# Side-chain replacements in a minibinder against a DUF59 protein

The target is a DUF59 domain-containing protein from Acidobacteriota, and the sequence used here may be one domain of it. Its binding site combines helices near the C-terminus, the tail that follows them and residues from earlier parts of the chain.

Target sequence: MSIEEIRRALRDCFHPALKLNVEALGLIDDIAVTVDQDAPGAGIPGVPKKHIIHLRLYRPTEDETATAMMTELIRNRLYGFPETGTVEITLLDGWTPQRLTDEAREQLAAQLRPQQLVQIKAKG

Starting minibinder, 90 residues: SLSPELVRQIIRKMRELRREFRRLVRRLRRAERRGGRGAEREIARLEEQIREVKNQLLIIILAVLSAQDPPEDEELRRLMAEIKEEMRAN

Structure prediction before any mutation:
């Protein structure tokens, strides 16, 4: 699997509070893939190689529950690749709105349309 | 960019959500002071509602900044800063 395949898969992973995918939010700092030398069966003929996916991701909010949900969604999506052995996620501080992609900005702009603003309910 | 009419609509909505946020926080504090088994369910419900209002405010703040950072309107800038501080403190 390639870095581009992983990045594309991360577009399927949505931040549960912001409702935007992790790539659109500009959360991805770095993606790296290494061979897992310690995987069960490593080096045994006929056993496929497993990889460690290393993700460095910004958290866009201080909501720890949302962050835990987001990382779980990411792990589940990436374990869908047969080559995935382990997913290691490093969470980073320091995200700013400047990291938002044009896709995210377009979706956020839709939230400011008068019809959408009216739909936002304050009462529970 | 943000038209003056849209800015007024955003300010109105942010103020509506700010009022609801403050109301929910007051109810949460009262429920915490009461305690007991019934209060536990009310506290959990109020915490979820507060989280939802915070998320709505954060989405609007991010949407404003994505269109104009910082916004030119002084009232909007001030309101956003006040709301961010209130959310952090509560």
């Amino acid at each position: 699997m390639s870095i581009e395949e992983i990045r594309r898969a991360l577009r399927d992973c949505f931040h549960p509070a912001l409702k935007l995918n992790v790539e659109a939010l500009g959360l991805i700092d770095d993606i790296a893939v290494t061979v897992d030398q310690d995987a069960p069966g490593a080096g045994i003929p006929g056993v496929p190689k497993k990889h460690i996916i290393h993700l460095r991701l910004y958290r866009p909010t201080e909501d720890e529950t949302a962050t835990a949900m987001m990382t779980e969604l990411i792990r589940n999506r990436l374990y869908g690749f047969p080559e995935t052995g382990t997913v290691e996620i490093t969470l980073l501080d320091g995200w700013t709105p400047q990291r938002l992609t044009d896709e995210a900005r377009e979706q956020l702009a839709a939230q400011l349309r008068p019809q959408q603003l009216v739909q936002i309910k304050a009462k529970g | 960019s943000l038209s003056p009419e849209l800015v007024r609509q955003i300010i109105r909505k942010m103020r509506e959500l700010r009022r609801e946020f403050r109301r929910l926080v007051r109810r949460l504090r009262r429920a915490e002071r009461r305690g007991g088994r019934g209060a536990e369910r009310e506290i959990a419900r109020l915490e979820e509602q507060i989280r939802e209002v915070k998320n709505q405010l954060l989405i609007i703040i991010l949407a404003v900044l994505s269109a104009q950072d910082p916004p030119e309107d002084e009232e909007l800038r001030r309101l956003m800063a006040e709301i961010k501080e209130e959310m952090r403190a509560n």

Binder helix 1 lies along the target from Leu112 to the tail residue Ala122, while helix 2 meets target residues including Leu18, Trp95, Pro97, Arg105 and Leu108. All structures and binding effects reported here are computed predictions, not measurements. Each trial makes one replacement in the parent sequence, the best design so far, which changes only when a variant is carried forward.

## The face around target Leu112, Pro114 and Pro97

Predicted binding after V64F is weaker. Binder Val64, on helix 2, only grazes target Leu112, and the larger phenylalanine packs no more closely. Binder Asp69 gains a hydrogen bond to target Gln98, so the contacts do not explain the loss.

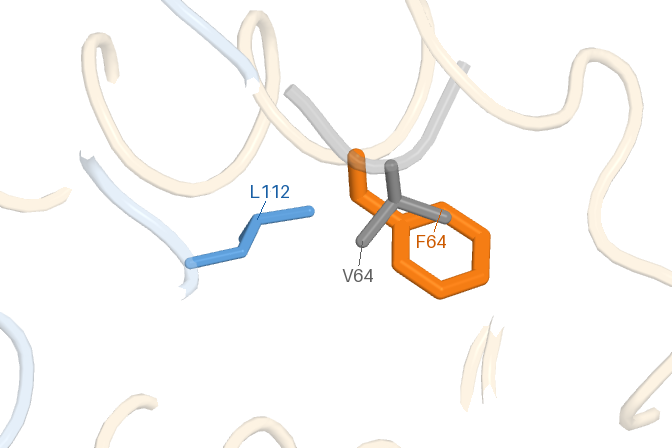
V64F beside target Leu112, with the old side chain in gray, the new one in orange and target residues in blue. Throughout, dashed lines are the polar contacts of just the one model drawn; the text counts only contacts that most of the models share.

For Q9W, the prediction is much weaker binding than that of the parent sequence. Binder Gln9, on helix 1, rests against target Pro114, whereas tryptophan meets target Leu112, Gln115 and Gln119, and the binder shifts. Binder Lys13 loses its packing against target Leu117 and its hydrogen bonds to the backbone of Leu117 and Ile120. Accommodating the bulky indole probably costs these neighboring interactions.

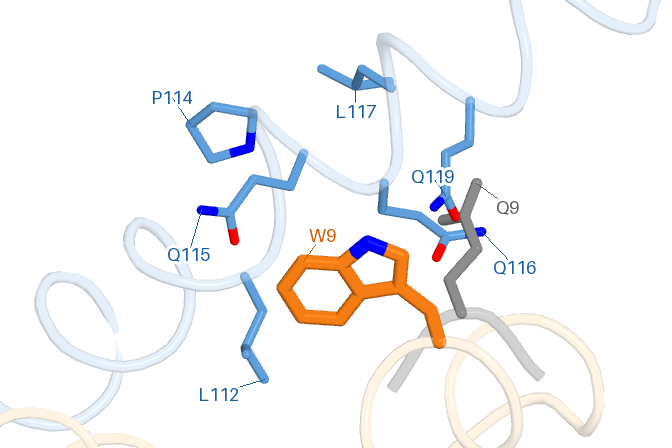
Q9W with target Leu112, Pro114, Gln115, Leu117 and Gln119.

Against the parent sequence, the L65H variant roughly ties on predicted affinity. Binder Leu65, on helix 2, packs against target Pro97, while histidine only brushes target Arg105. A hydrogen bond gained between binder Asp69 and target Gln98 may offset the lost nonpolar contact.

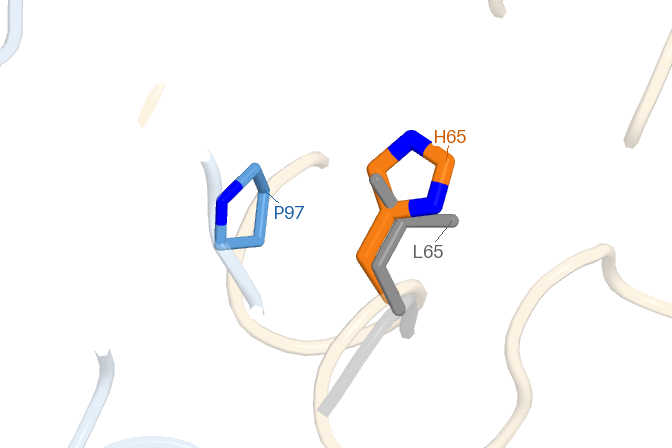
L65H beside target Pro97.

## Helix 2 beside target Leu18

Modelled binding after L58V is stronger, and the replacement is carried forward. Binder Leu58 makes marginal contact with target Thr61, and valine touches target Leu18 and Thr61 just as lightly. Nearby, binder Asn55 gains a hydrogen bond to target Asp63, and binder Gln56 gains one to the backbone of target Lys121, although the backbone bond from binder Ser66 to target Arg105 is lost. The shorter side chain may let helix 2 settle into a better position.

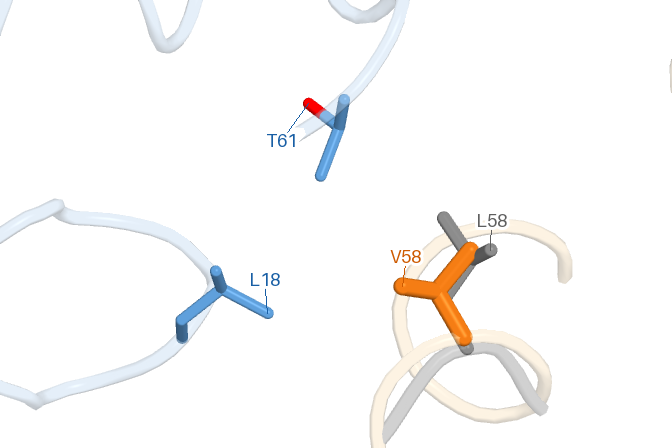
L58V with target Leu18 and Thr61.

For L62V, the prediction is weakened binding relative to the new parent sequence. Binder Leu62 sits against target Trp95, Pro97 and Leu108, and valine exchanges the Pro97 contact for one with Leu18. Binder Val58 and Ile59 gain packing against target Leu18 and Ala17, respectively, but binder Asn55 loses its bond to target Asp63 and binder Ser66 its packing against target Arg105. This hydrophobic patch seems to suit the longer reach of leucine.

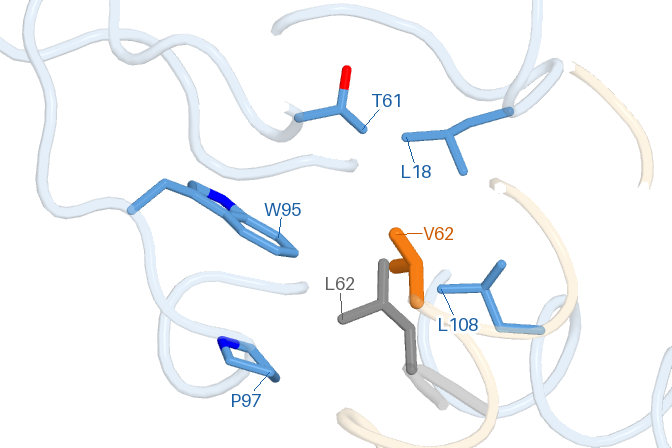
L62V among target Leu18, Trp95, Pro97 and Leu108.

## The binder N-terminus and the target tail

Against the parent sequence, the P4E variant is about level on computed affinity. Neither proline nor glutamate at this position, early in binder helix 1, keeps a stable contact with the target, which probably explains why the added charge matters little.

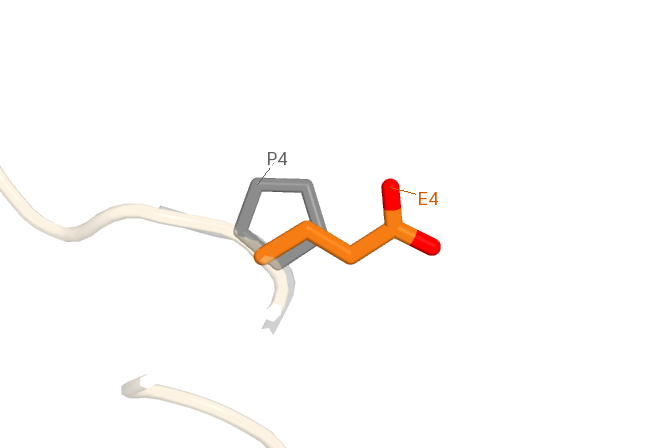
P4E, with no target residue near enough to be drawn.

Predicted binding after Q56V is about the same. Binder Gln56, on helix 2, packs against target Ile120 and hydrogen bonds to the backbone of target Lys121. Valine has no amide to make that bond and only skims Ile120, so the glutamine contacts appear dispensable.

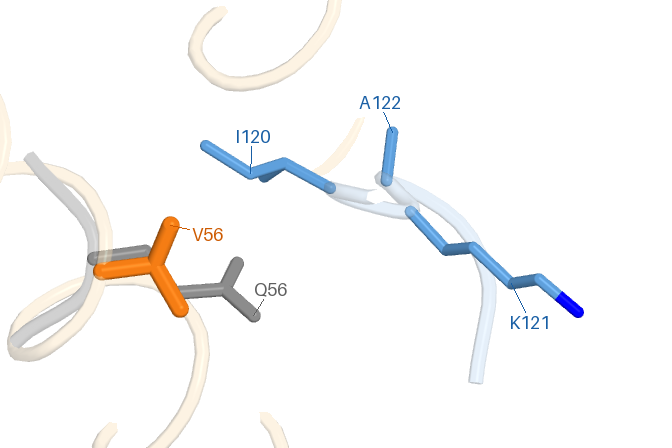
Q56V with target Ile120, Lys121 and Ala122.

## Helix 2 against target Leu108 and Ala109

For A63G, the prediction is improved binding, and this variant becomes the parent sequence. Binder Ala63 packs against target Leu108 and Leu112, whereas glycine makes only light contact with these and target Ala109. Binder Leu6 also moves from target Leu112 to Pro114. Glycine usually destabilizes a helix, but removing the methyl group may let the two proteins fit together more comfortably; the contacts alone do not establish the cause.

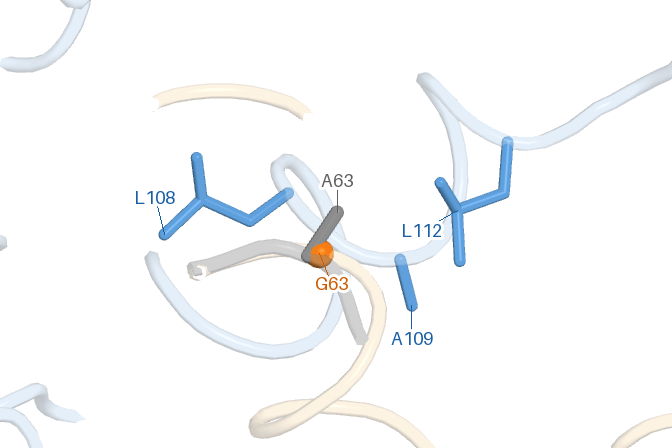
A63G facing target Leu108, Ala109 and Leu112.

Against the parent sequence, the A67V variant wins on predicted affinity and is carried forward with L58V/A63G. Binder Ala67 scarcely reaches target Ala109, while valine packs against it. The small target alanine likely leaves room that the branched, nonpolar side chain can fill.

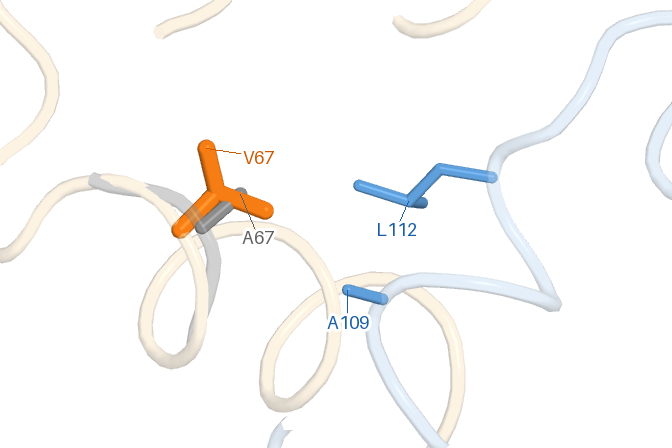
A67V with target Ala109 and Leu112.

## Polar positions along helix 2 and the following loop

Computed binding after R51Q is essentially unchanged. Binder Arg51 lies against target Asp63 and Thr65, and glutamine keeps only the Asp63 contact. A positive charge here seems unnecessary despite the acidic neighbor.

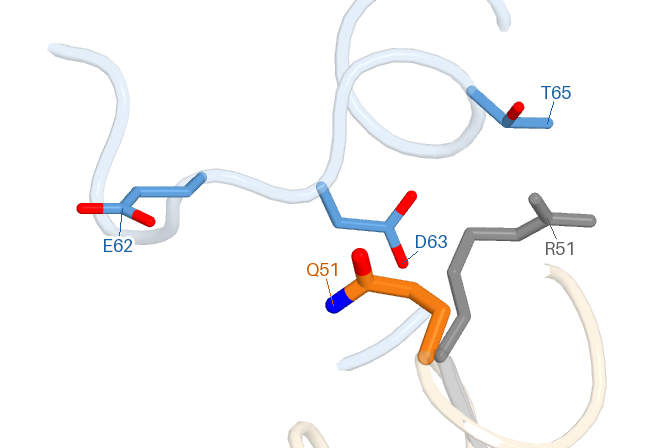
R51Q with target Glu62, Asp63 and Thr65.

For N55K, the prediction is weakened binding relative to the parent sequence. Both side chains pack against target Ala17, but lysine lacks the hydrogen bond that binder Asn55 makes to target Asp63. Binder Arg51 also loses its contact with target Thr65. The short amide probably offers a bonding geometry that the long, flexible lysine does not, even with a complementary charge.

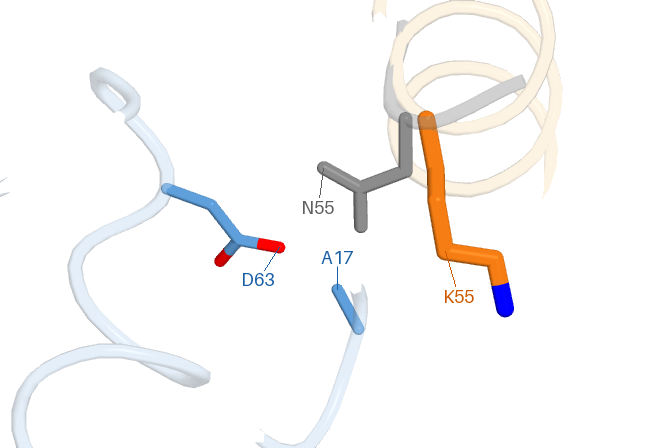
N55K with target Ala17 and Asp63.

Against the parent sequence, the D69Q variant roughly ties on modelled affinity. Binder Asp69, in the loop after helix 2, hydrogen bonds to target Gln98, while glutamine only brushes target Pro97 and Gln98. The bond appears to add little in this setting.

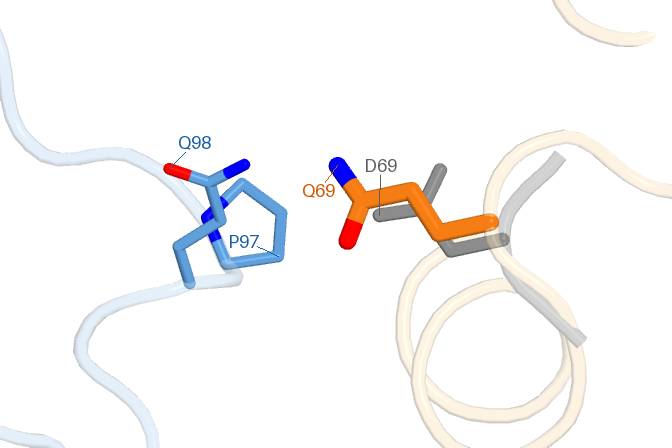
D69Q beside target Pro97 and Gln98.

Predicted binding after Q49E is about the same. Binder Gln49, on helix 2, has no persistent target contact, and glutamate just reaches target Lys123. The opposite charges are presumably too loosely associated to help.

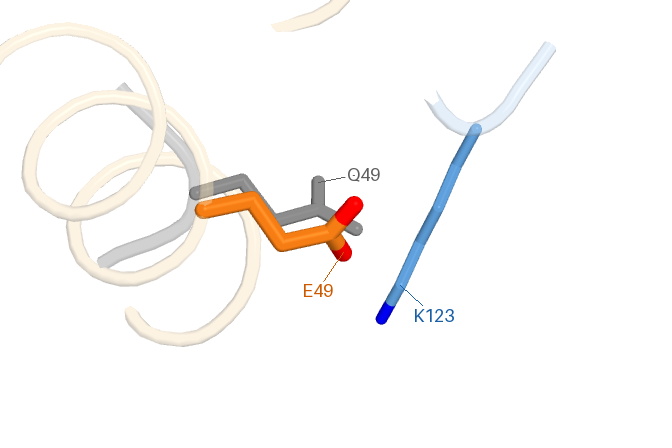
Q49E near target Lys123.

## Along the target from Arg105 to Ile120

For Q9F, the prediction is little change from the parent sequence. Phenylalanine keeps the contact that binder Gln9 makes with target Pro114 and adds target Leu117 and Val118. However, binder Lys13 loses its packing against target Ile120, as does binder Glu16 against target Ala122, and these changes may cancel. An aromatic ring is thus tolerated here, although the larger tryptophan, tested in an earlier parent sequence, is not.

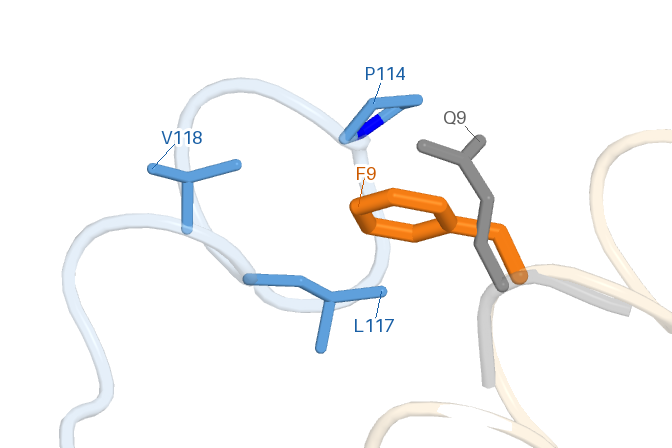
Q9F with target Pro114, Leu117 and Val118.

Against the parent sequence, the S66R variant loses heavily on predicted affinity. Binder Ser66, on helix 2, sits against target Arg105, but with arginine the binder cannot be placed reliably, so no new contacts can be described. Crowding and repulsion between two positive side chains are plausible causes.

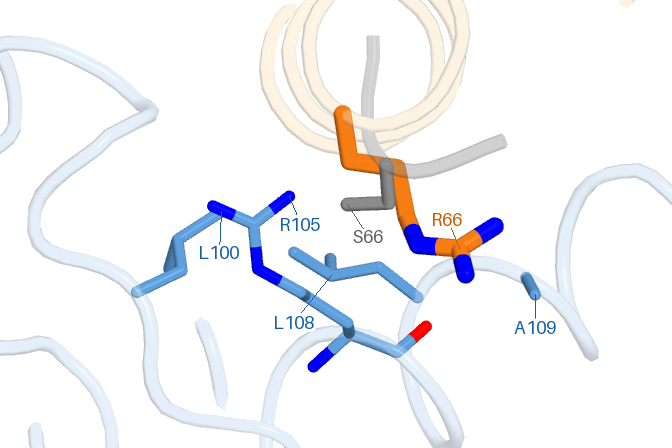
S66R with target Leu100, Arg105, Leu108 and Ala109.

Modelled binding after Q9S is about the same. Serine gives up the packing of binder Gln9 against target Pro114 and only grazes target Leu117, and binder Leu6 also loses its Pro114 contact. Since serine, glutamine and phenylalanine rank alike, binder position 9 probably contributes little net binding.

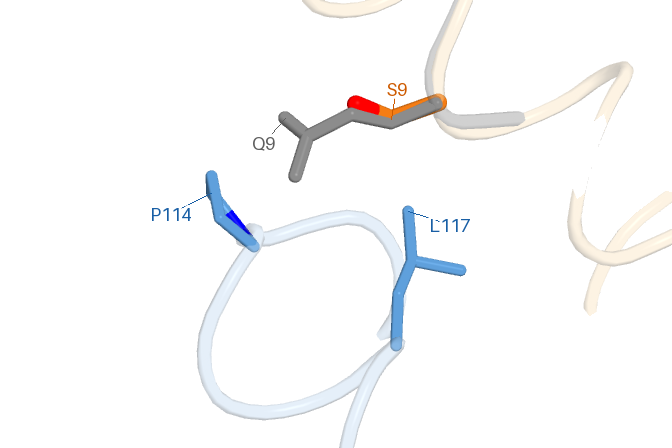
Q9S with target Pro114 and Leu117.

For I10M, the prediction is weakened binding relative to the parent sequence. Isoleucine and methionine at this helix 1 position both pack against target Leu112. With methionine, binder Leu6 moves from target Pro114 to Leu112, and binder Lys13 loses both its packing against target Ile120 and its hydrogen bond to that residue's backbone. The longer, unbranched side chain may disturb how helix 1 meets the tail.

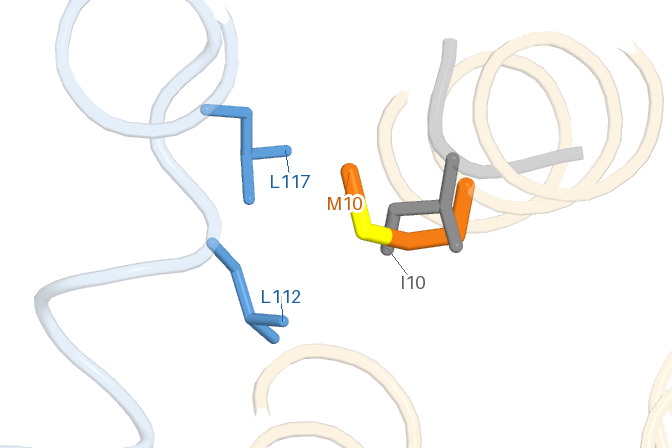
I10M with target Leu112 and Leu117.

## The interface as a whole

The best design carries L58V/A63G/A67V. It is predicted to bind far better than the starting design, and its interface is modelled with confidence.

Final sequence: SLSPELVRQIIRKMRELRREFRRLVRRLRRAERRGGRGAEREIARLEEQIREVKNQLVIIILGVLSVQDPPEDEELRRLMAEIKEEMRAN

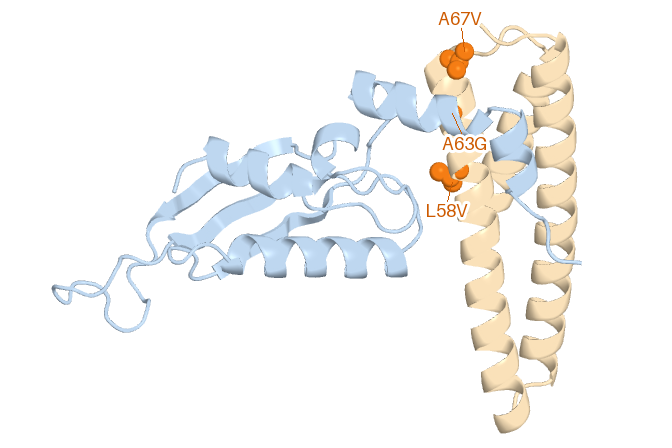
The final complex, with the target in pale blue, the binder in pale orange and the L58V/A63G/A67V positions as orange spheres.

The predictions favor closely sized, mostly nonpolar residues on binder helix 2: leucine at position 62 against target Leu18, Trp95, Pro97 and Leu108, valine at 58, glycine at 63, and valine at 67 against target Ala109. They also favor binder Asn55 for its hydrogen bond to target Asp63, and the small Ser66 beside target Arg105. On helix 1, they favor isoleucine at position 10 against target Leu112. The bond from binder Lys13 to the backbone of target Ile120 appears worth preserving, although no trial replaces that lysine.

Binder positions 4, 49, 51, 56, 65 and 69 each tolerate the one replacement tried, and position 9 accepts serine or phenylalanine. The predictions argue most strongly against tryptophan at binder position 9 and arginine at 66, and also against methionine at 10, lysine at 55, valine at 62 and phenylalanine at 64.